Designing a minibinder against a CENP-V/GFA domain

How does a small helical protein grip a surface that mixes aromatic rings, exposed backbone and charges of both signs? Burying a ring is favorable, but burying a polar group without a partner carries a cost. That is the problem posed by this site on a CENP-V/GFA domain-containing protein from Sordariales.

The target: MTPTLSCHCGRVTLTLPSLPPYINECHCTVCYKYGVLWGYFPRRDVDIKMSDGATLQKYVRTDEGSDGDISFNRCSHCGCIVCWFGETVPKGGFDGPEKMGVNCRMAAEGTLDGVELRVSRQPPKRS

The starting binder, 75 residues long: QSLRQRLQQQRQQLEQLKQQFLQMLYDRYEDPEEAEHAAEYASIVIGLFTPEEREAFRQIRQLARQIDADEEELA

The two are predicted to dock like this:
Amino acid sequence: MTPTLSCHCGRVTLTLPSLPPYINECHCTVCYKYGVLWGYFPRRDVDIKMSDGATLQKYVRTDEGSDGDISFNRCSHCGCIVCWFGETVPKGGFDGPEKMGVNCRMAAEGTLDGVELRVSRQPPKRS
Amino acid sequence: QSLRQRLQQQRQQLEQLKQQFLQMLYDRYEDPEEAEHAAEYASIVIGLFTPEEREAFRQIRQLARQIDADEEELA
Repeated sequence: MTPTLSCHCGRVTLTLPSLPPYINECHCTVCYKYGVLWGYFPRRDVDIKMSDGATLQKYVRTDEGSDGDISFNRCSHCGCIVCWFGETVPKGGFDGPEKMGVNCRMAAEGTLDGVELRVSRQPPKRS
Repeated sequence: QSLRQRLQQQRQQLEQLKQQFLQMLYDRYEDPEEAEHAAEYASIVIGLFTPEEREAFRQIRQLARQIDADEEELA
């Protein structure tokens, strides 16, 4: 059985090809305020379904050096942040346009038991 | 200089910028695996970089976009 994530109202569901090898708690200001736990996958491997007229609404980041590369996507009905997409990431840059993150907070409790948690924080001050 | 010559020079420069950026991360991150992860997901974690690291990454993105455009023109 493949893992499934869902927004609170159930209108946006994501079916993953597997459990992610780790989940990343990103502490950049946007991610910290959203309280997200990212699992990373190629975007073609994640099946996203929307029902009852719901859509994904975007917040496209343009601050702290981002040039609109990344969108944060939420259920249009209940507002849960479900994933991020690469919008304008060039080919041949470090991280390419094919990646996405799924918000593993959308998993039912216990689904990610045993999955490694990584925390991404601001690097230490240079001396 | 021809478009093909420019693309070759741009690709060499891009590789140099990528190595310089990765070295900046190695110099600051205690764990090299964490530095490599940050580079691999730089667009989503860019808010965690220093201003100098952000500028280095911006130069990489800008050159990579120019290469994409020049490759499209050549095709």

Every structure and binding outcome here is computed, and none has been measured. Each round alters the baseline, the best design so far. Changed residues belong to the binder, and the residues they touch belong to the target.

Round 1. Methionine goes in place of Val45, a second-helix residue that grazes the target's Cys26. On this change, predicted binding improves, and the variant becomes the baseline. Met45 only brushes Ser120, while the binder's His37 and Tyr41 gain contact with the target's Tyr40 and Trp84, respectively. The benefit may be indirect.

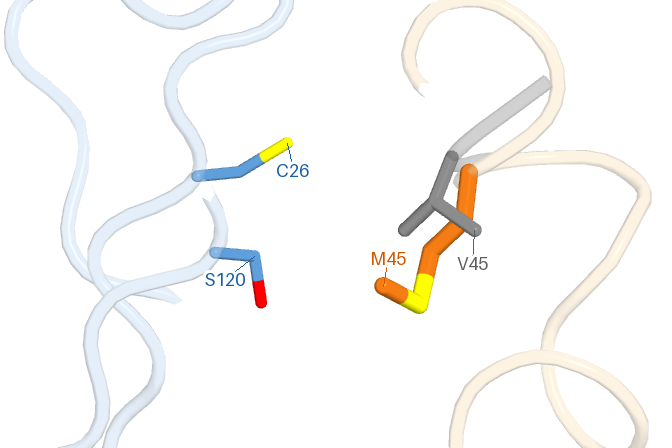
Methionine in place of Val45 near Cys26 and Ser120, with the old side chain gray, the new one orange and target residues blue. Here and below, any dashes link polar atoms that lie close in one sampled model; the discussion ignores those that don't recur across predictions.

Round 2. Glutamine goes in place of Ile44, which rests against Ile70, Phe72 and Trp84 on the target's strands. Following the change, the modelled complex is more stable, so it carries forward. Gln44 keeps Ile70 and Trp84 and hydrogen-bonds to Tyr40. This greasy patch apparently rewards a side chain that can also satisfy a tyrosine hydroxyl.

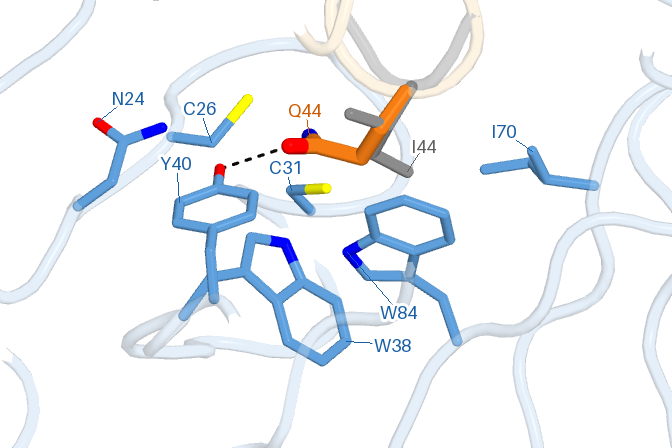
Glutamine in place of Ile44, with target Tyr40, Ile70 and Trp84.

Round 3. Isoleucine goes in place of Leu48, a loop residue lying against Cys26, Cys28, Ser120 and Gln122. The variant is predicted to be about as effective a binder, and the baseline stays. Ile48 trades Cys26 for Arg121, suggesting that either isomer fills the space.

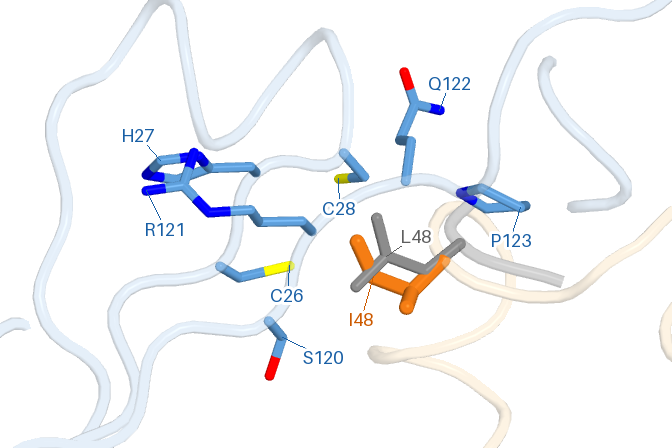
Isoleucine in place of Leu48, with target Cys26, Cys28 and Ser120 to Pro123.

Round 4. This round puts valine in place of Tyr41, aspartate in place of Ser43 and asparagine in place of Phe57. Tyr41 touches Tyr40, Trp84 and Lys99, Ser43 hydrogen-bonds to Asp95, and Phe57 skims Asp69, Phe94 and Asp95. One would expect this variant to bind far more weakly. Val41 retains only Tyr40, Asn57 has no lasting partner, and Asp43 sits beside the target's Asp69 and Asp95. Repulsion is a plausible cause, though the changes cannot be separated.

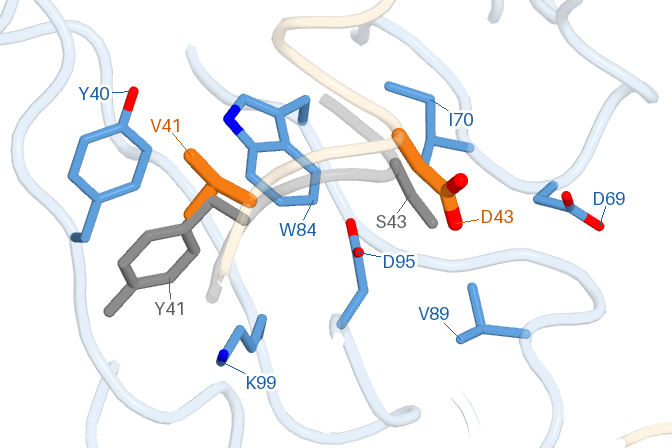
Aspartate in place of Ser43 and valine in place of Tyr41, with target Tyr40, Asp69 and Asp95.

Round 5. Tryptophan goes in place of Tyr41, which leans on Tyr40, Trp84 and Lys99. Predicted affinity is essentially unchanged, and the tyrosine stays. Trp41 holds those contacts and adds the target's Phe41, so extra ring surface seems to buy little here.

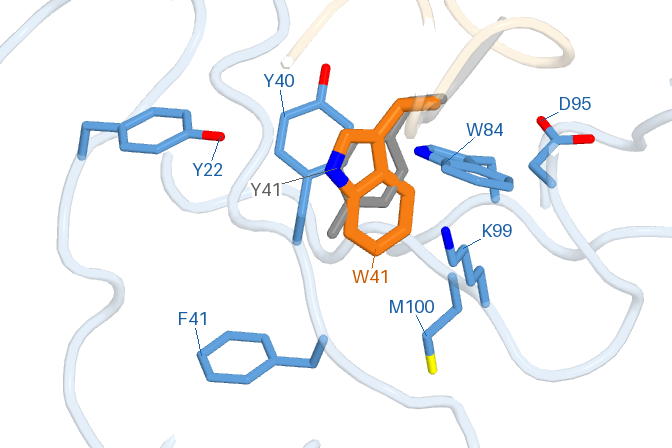
Tryptophan in place of Tyr41, with target Tyr40, Phe41, Trp84 and Lys99.

Round 6. Arginine goes in place of Ala42, whose backbone hydrogen-bonds to Asp95. The computed verdict is detrimental. Arg42 forms a salt bridge with Asp95 and bonds to the backbone of Gly93 and Phe94, but it also approaches the positive Lys99, and the binder's Ala39 loses Phe94. Repulsion and crowding may outweigh the new bonds.

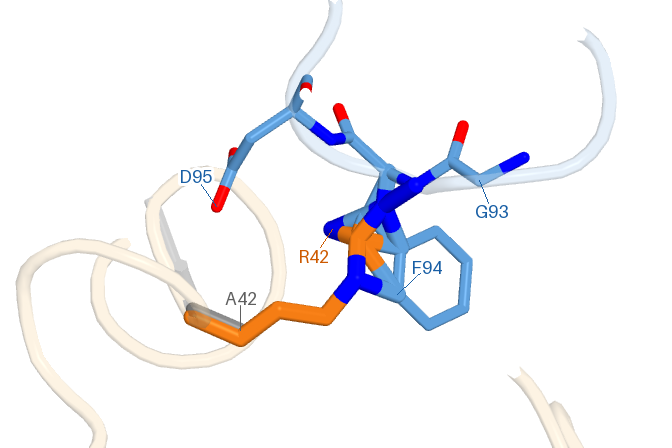
Arginine in place of Ala42, with target Gly93, Phe94 and Asp95.

Round 7. Phenylalanine goes in place of Leu48, between the target's Cys26 and Cys28 on one side and Ser120 and Gln122 on the other. Here, predicted binding suffers. Phe48 adds His27 and Arg121, while the binder's Leu22 loses Phe94. Perhaps the ring is too bulky to settle without shifting the binder.

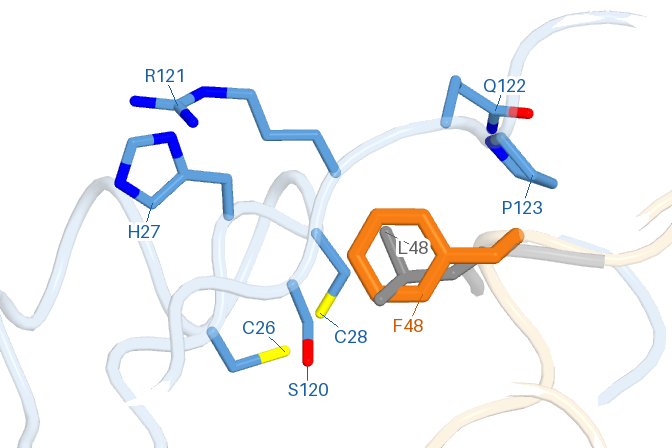
Phenylalanine in place of Leu48, with target Cys26 to Cys28 and Ser120 to Pro123.

Round 8. We have phenylalanine in place of Glu33, leucine in place of Tyr41 and methionine in place of Ile46. Glu33 pairs with Arg118, Tyr41 meets Tyr40, Trp84 and Lys99, and Ile46 covers Gly65 and Ser66. Following these changes, the modelled complex is less stable. Met46 keeps its partners, but Phe33 finds none and Leu41 holds only Tyr40. The binder's Glu40 also loses its salt bridge to Lys99. Any of these losses could contribute.

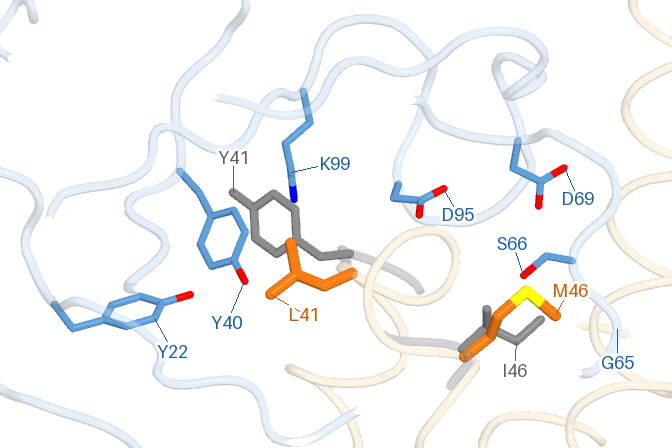
Leucine in place of Tyr41 and methionine in place of Ile46, with target Tyr40, Gly65, Ser66 and Lys99.

Round 9. Methionine goes in place of Gln44, which hydrogen-bonds to Tyr40 and touches Ile70 and Trp84. This variant is a weaker predicted binder than the baseline. Met44 nestles among Trp38, Ile70, Phe72 and Trp84 but gives up Tyr40. As in round 2, the polar link seems worth more than added hydrophobic contact.

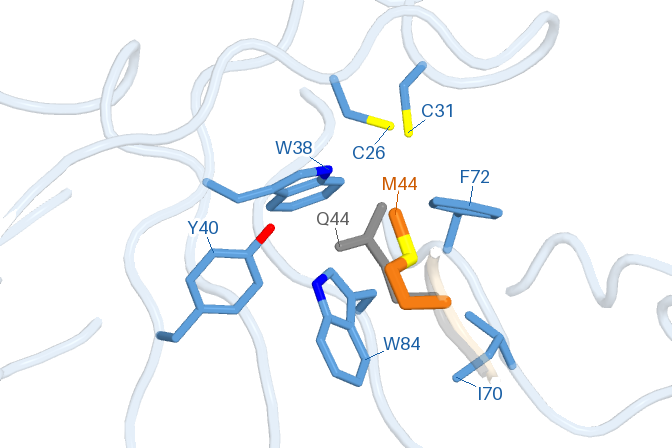
Methionine in place of Gln44, with target Trp38, Tyr40, Ile70, Phe72 and Trp84.

Round 10. This round puts histidine in place of Gln44, tyrosine in place of Phe57 and methionine in place of Arg61. Gln44 bonds to Tyr40, and Phe57 skims Asp69, Phe94 and Asp95. Arg61, in the third helix, pairs with Asp67 and Asp69 and bonds to the Gly65 backbone. One would expect weaker binding from this variant. His44 hydrogen-bonds to Trp38 and Tyr40, and Tyr57 to Asp95, but Met61 only rests on Val89 and Pro90. The lost salt bridges are a likely cost, although nothing isolates them.

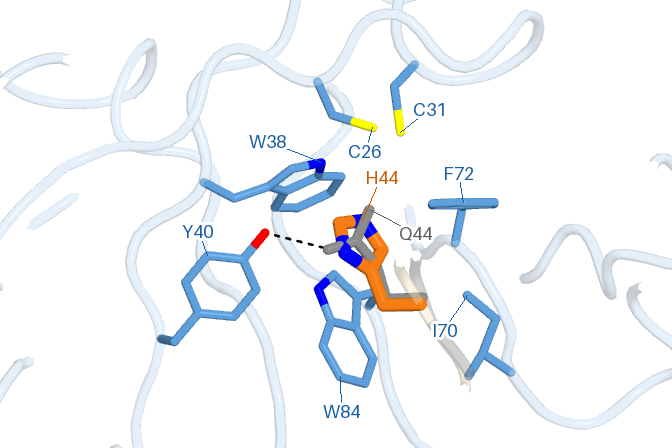
Histidine in place of Gln44, with target Trp38, Tyr40 and Trp84.

Round 11. We have asparagine in place of Tyr41, valine in place of Ile46 and isoleucine in place of Leu48. Tyr41 touches Tyr40, Trp84 and Lys99, Ile46 covers Gly65 and Ser66, and Leu48 lies by Cys28 and Ser120. Predicted affinity is improved, and all three enter the baseline. Asn41 hydrogen-bonds to Tyr22 and Lys99, Val46 keeps its partners, and Ile48 sits as in round 3. The binder's His37 switches its hydrogen bond from Tyr22 to Arg118. The new polar network may help, but the credit belongs to the set.

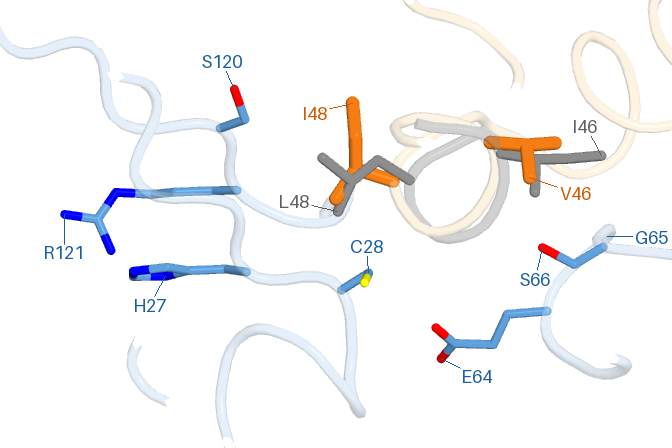
Isoleucine in place of Leu48 and valine in place of Ile46, with target Cys28, Gly65, Ser66 and Ser120.

Round 12. Valine goes in place of Phe21, a first-helix residue set against the target's Phe94. The computed verdict on this one is unfavorable. Val21 still reaches Phe94, but a small side chain probably covers that ring less well.

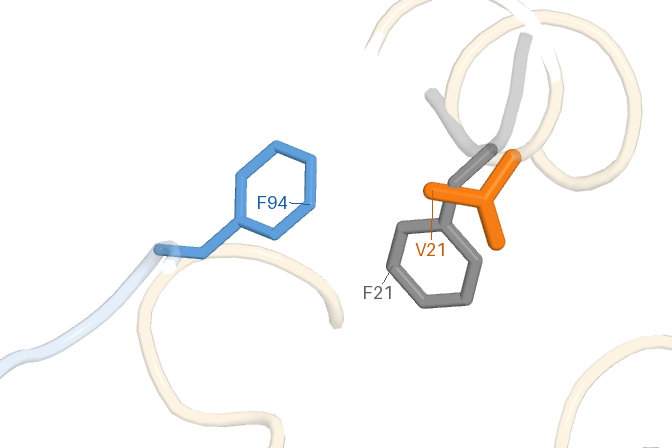
Valine in place of Phe21, with target Phe94.

Round 13. Serine goes in place of Ile48, which contacts Cys28, Ser120, Arg121 and Gln122. As for binding, the prediction is that it suffers. Ser48 makes only glancing contacts and probably leaves the space underfilled.

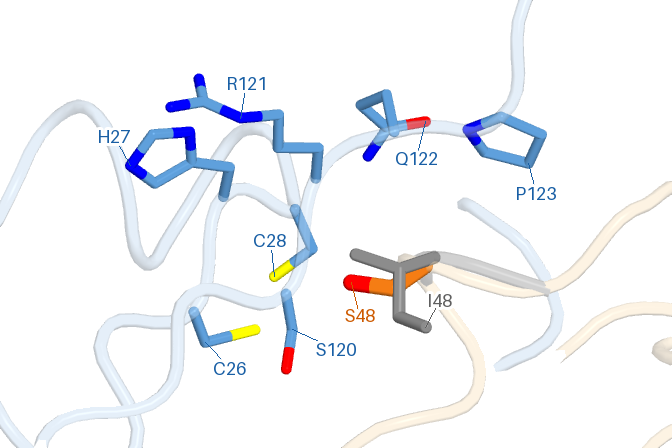
Serine in place of Ile48, with target Cys28 and Ser120 to Pro123.

Round 14. Alanine goes in place of Glu33, which in this baseline only grazes Arg118. Following the change, the modelled complex is about equally stable, and Glu33 stays. Ala33 grazes the same residue, so the charge appears dispensable here.

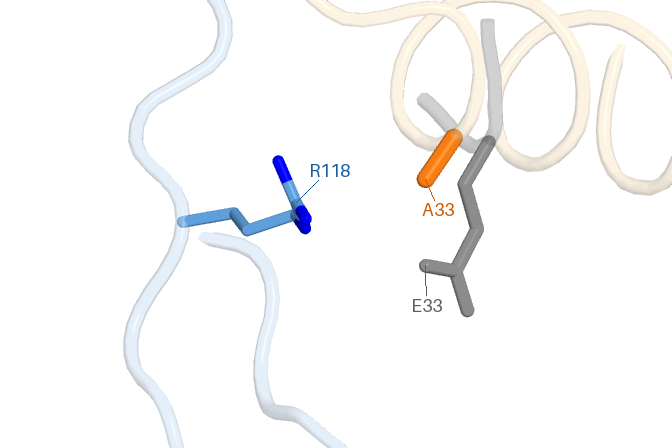
Alanine in place of Glu33, with target Arg118.

Round 15. This round puts tryptophan in place of Lys18, leucine in place of Glu40 and histidine in place of Ile48. Lys18 bonds to the Gly92 backbone and touches Phe94, Glu40 skims Phe94, Asp95 and Lys99, and Ile48 lies by Cys28 and Ser120. The variant is a far weaker predicted binder. Leu40 and His48 gain backbone-mediated bonds to Lys99 and Arg121, respectively, but Trp18 drops the Gly92 bond and the binder's Phe21 loses Phe94. A loosened hold on that loop and a ring at position 48 may both contribute.

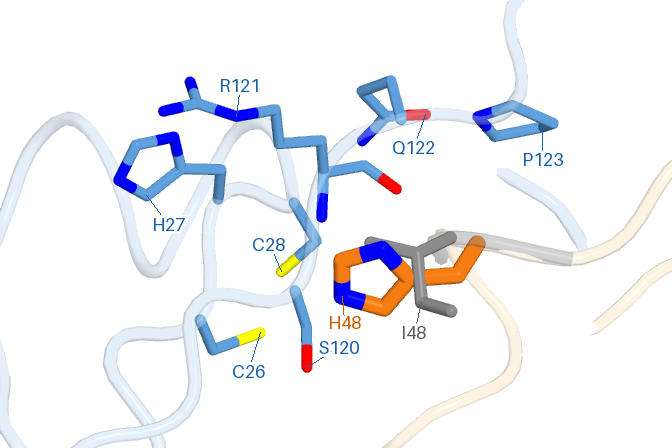
Histidine in place of Ile48, with target Cys26 to Cys28, Ser120 and Arg121.

Round 16. Methionine goes in place of Gln44, which now touches Trp38 as well as Tyr40, Ile70 and Trp84. One would expect this variant to bind much more weakly. Met44 meets Cys31, Trp38, Phe72 and Trp84, losing both Ile70 and the Tyr40 hydrogen bond. That bond again looks important.

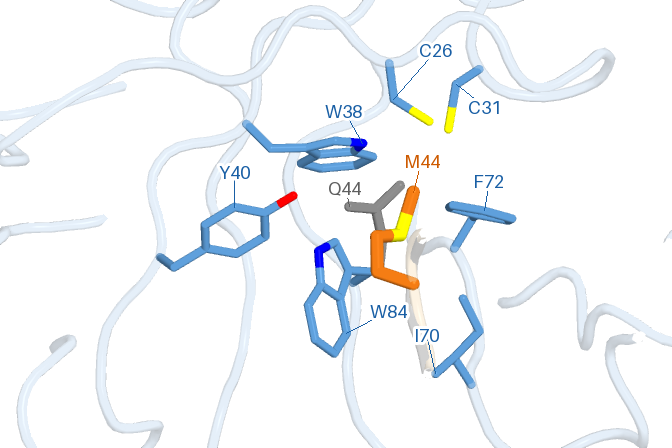
Methionine in place of Gln44, with target Cys31, Trp38, Tyr40, Phe72 and Trp84.

Round 17. Glutamine goes in place of Ile48, beside Cys28 and the stretch from Ser120 to Gln122. Predicted affinity is reduced. Gln48 keeps these contacts and bonds to the backbone of Ser120 and Gln122, which may not repay the cost of stripping water from its amide.

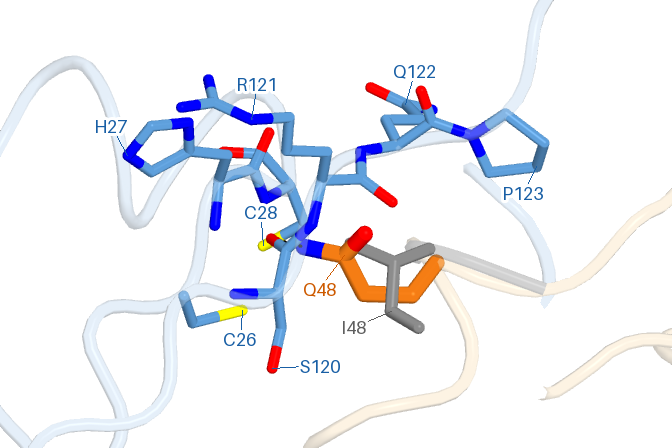
Glutamine in place of Ile48, with target Cys28, Ser120, Arg121 and Gln122.

Round 18. Isoleucine goes in place of Phe57, a third-helix residue in faint contact with Asp69. The computed verdict is detrimental. Ile57 gains Phe94, while the binder's Arg61 loses its salt bridge to Asp67. The phenylalanine may help position its helix, but the contacts do not settle this.

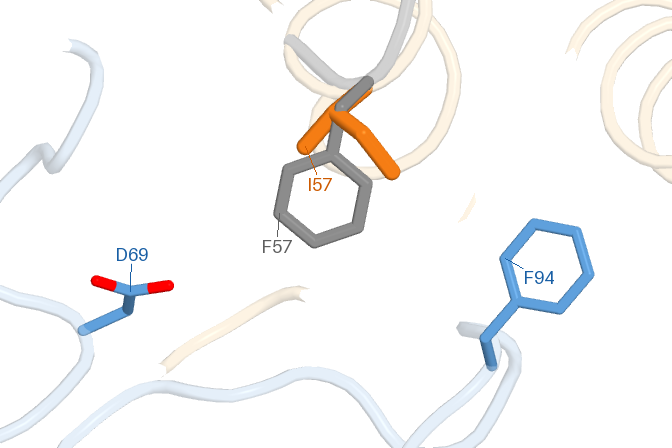
Isoleucine in place of Phe57, with target Asp69 and Phe94.

Round 19. We have threonine in place of Glu40, tyrosine in place of Asn41 and lysine in place of Arg61. Glu40 skims Phe94, Asp95 and Lys99, Asn41 bonds to Tyr22 and Lys99, and Arg61 engages Gly65, Asp67 and Asp69. With this combination, predicted binding suffers. Lys61 preserves the arginine's links and Thr40 touches Lys99. Tyr41 regains Trp84 but lacks the asparagine's hydrogen bonds, a possible though unisolated cause.

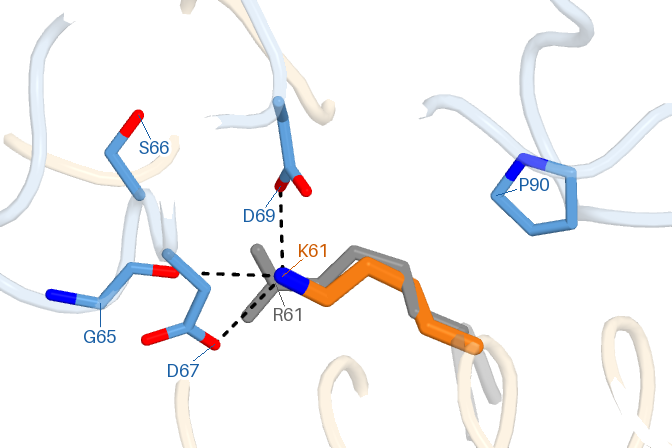
Lysine in place of Arg61, with target Gly65, Asp67, Asp69 and Pro90.

The best design overall comes from round 11 and carries Asn41, Gln44, Met45, Val46 and Ile48. It is predicted to bind far better than the start, with a confidently modelled interface.

The final binder: QSLRQRLQQQRQQLEQLKQQFLQMLYDRYEDPEEAEHAAENASQMVGIFTPEEREAFRQIRQLARQIDADEEELA

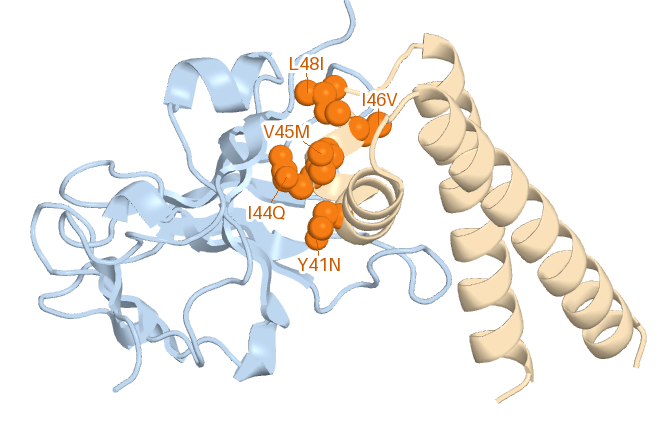
The final complex, with the target pale blue, the binder pale orange and side chains that differ from the start as orange spheres.

So what does this target want? The predictions favor glutamine at binder position 44, bonding to the target's Tyr40 amid aromatic rings, and a mid-sized, branched hydrophobic residue at 48, against Cys28 and Ser120. They favor methionine over valine at 45, and phenylalanine at 21, over the target's Phe94, and at 57. Asn41 and Val46 are supported only as part of a set. The binder's Lys18, Ser43 and Arg61 also look worth keeping for their links to the target's Gly92, Asp95 and Asp67/Asp69, respectively, though none is tested alone.

The predictions argue against purely hydrophobic residues at 44, aromatic or polar ones at 48, arginine at 42 and, less certainly, an acid at 43. Extra contacts are no guarantee on this surface, where several variants add hydrogen bonds and still lose predicted affinity.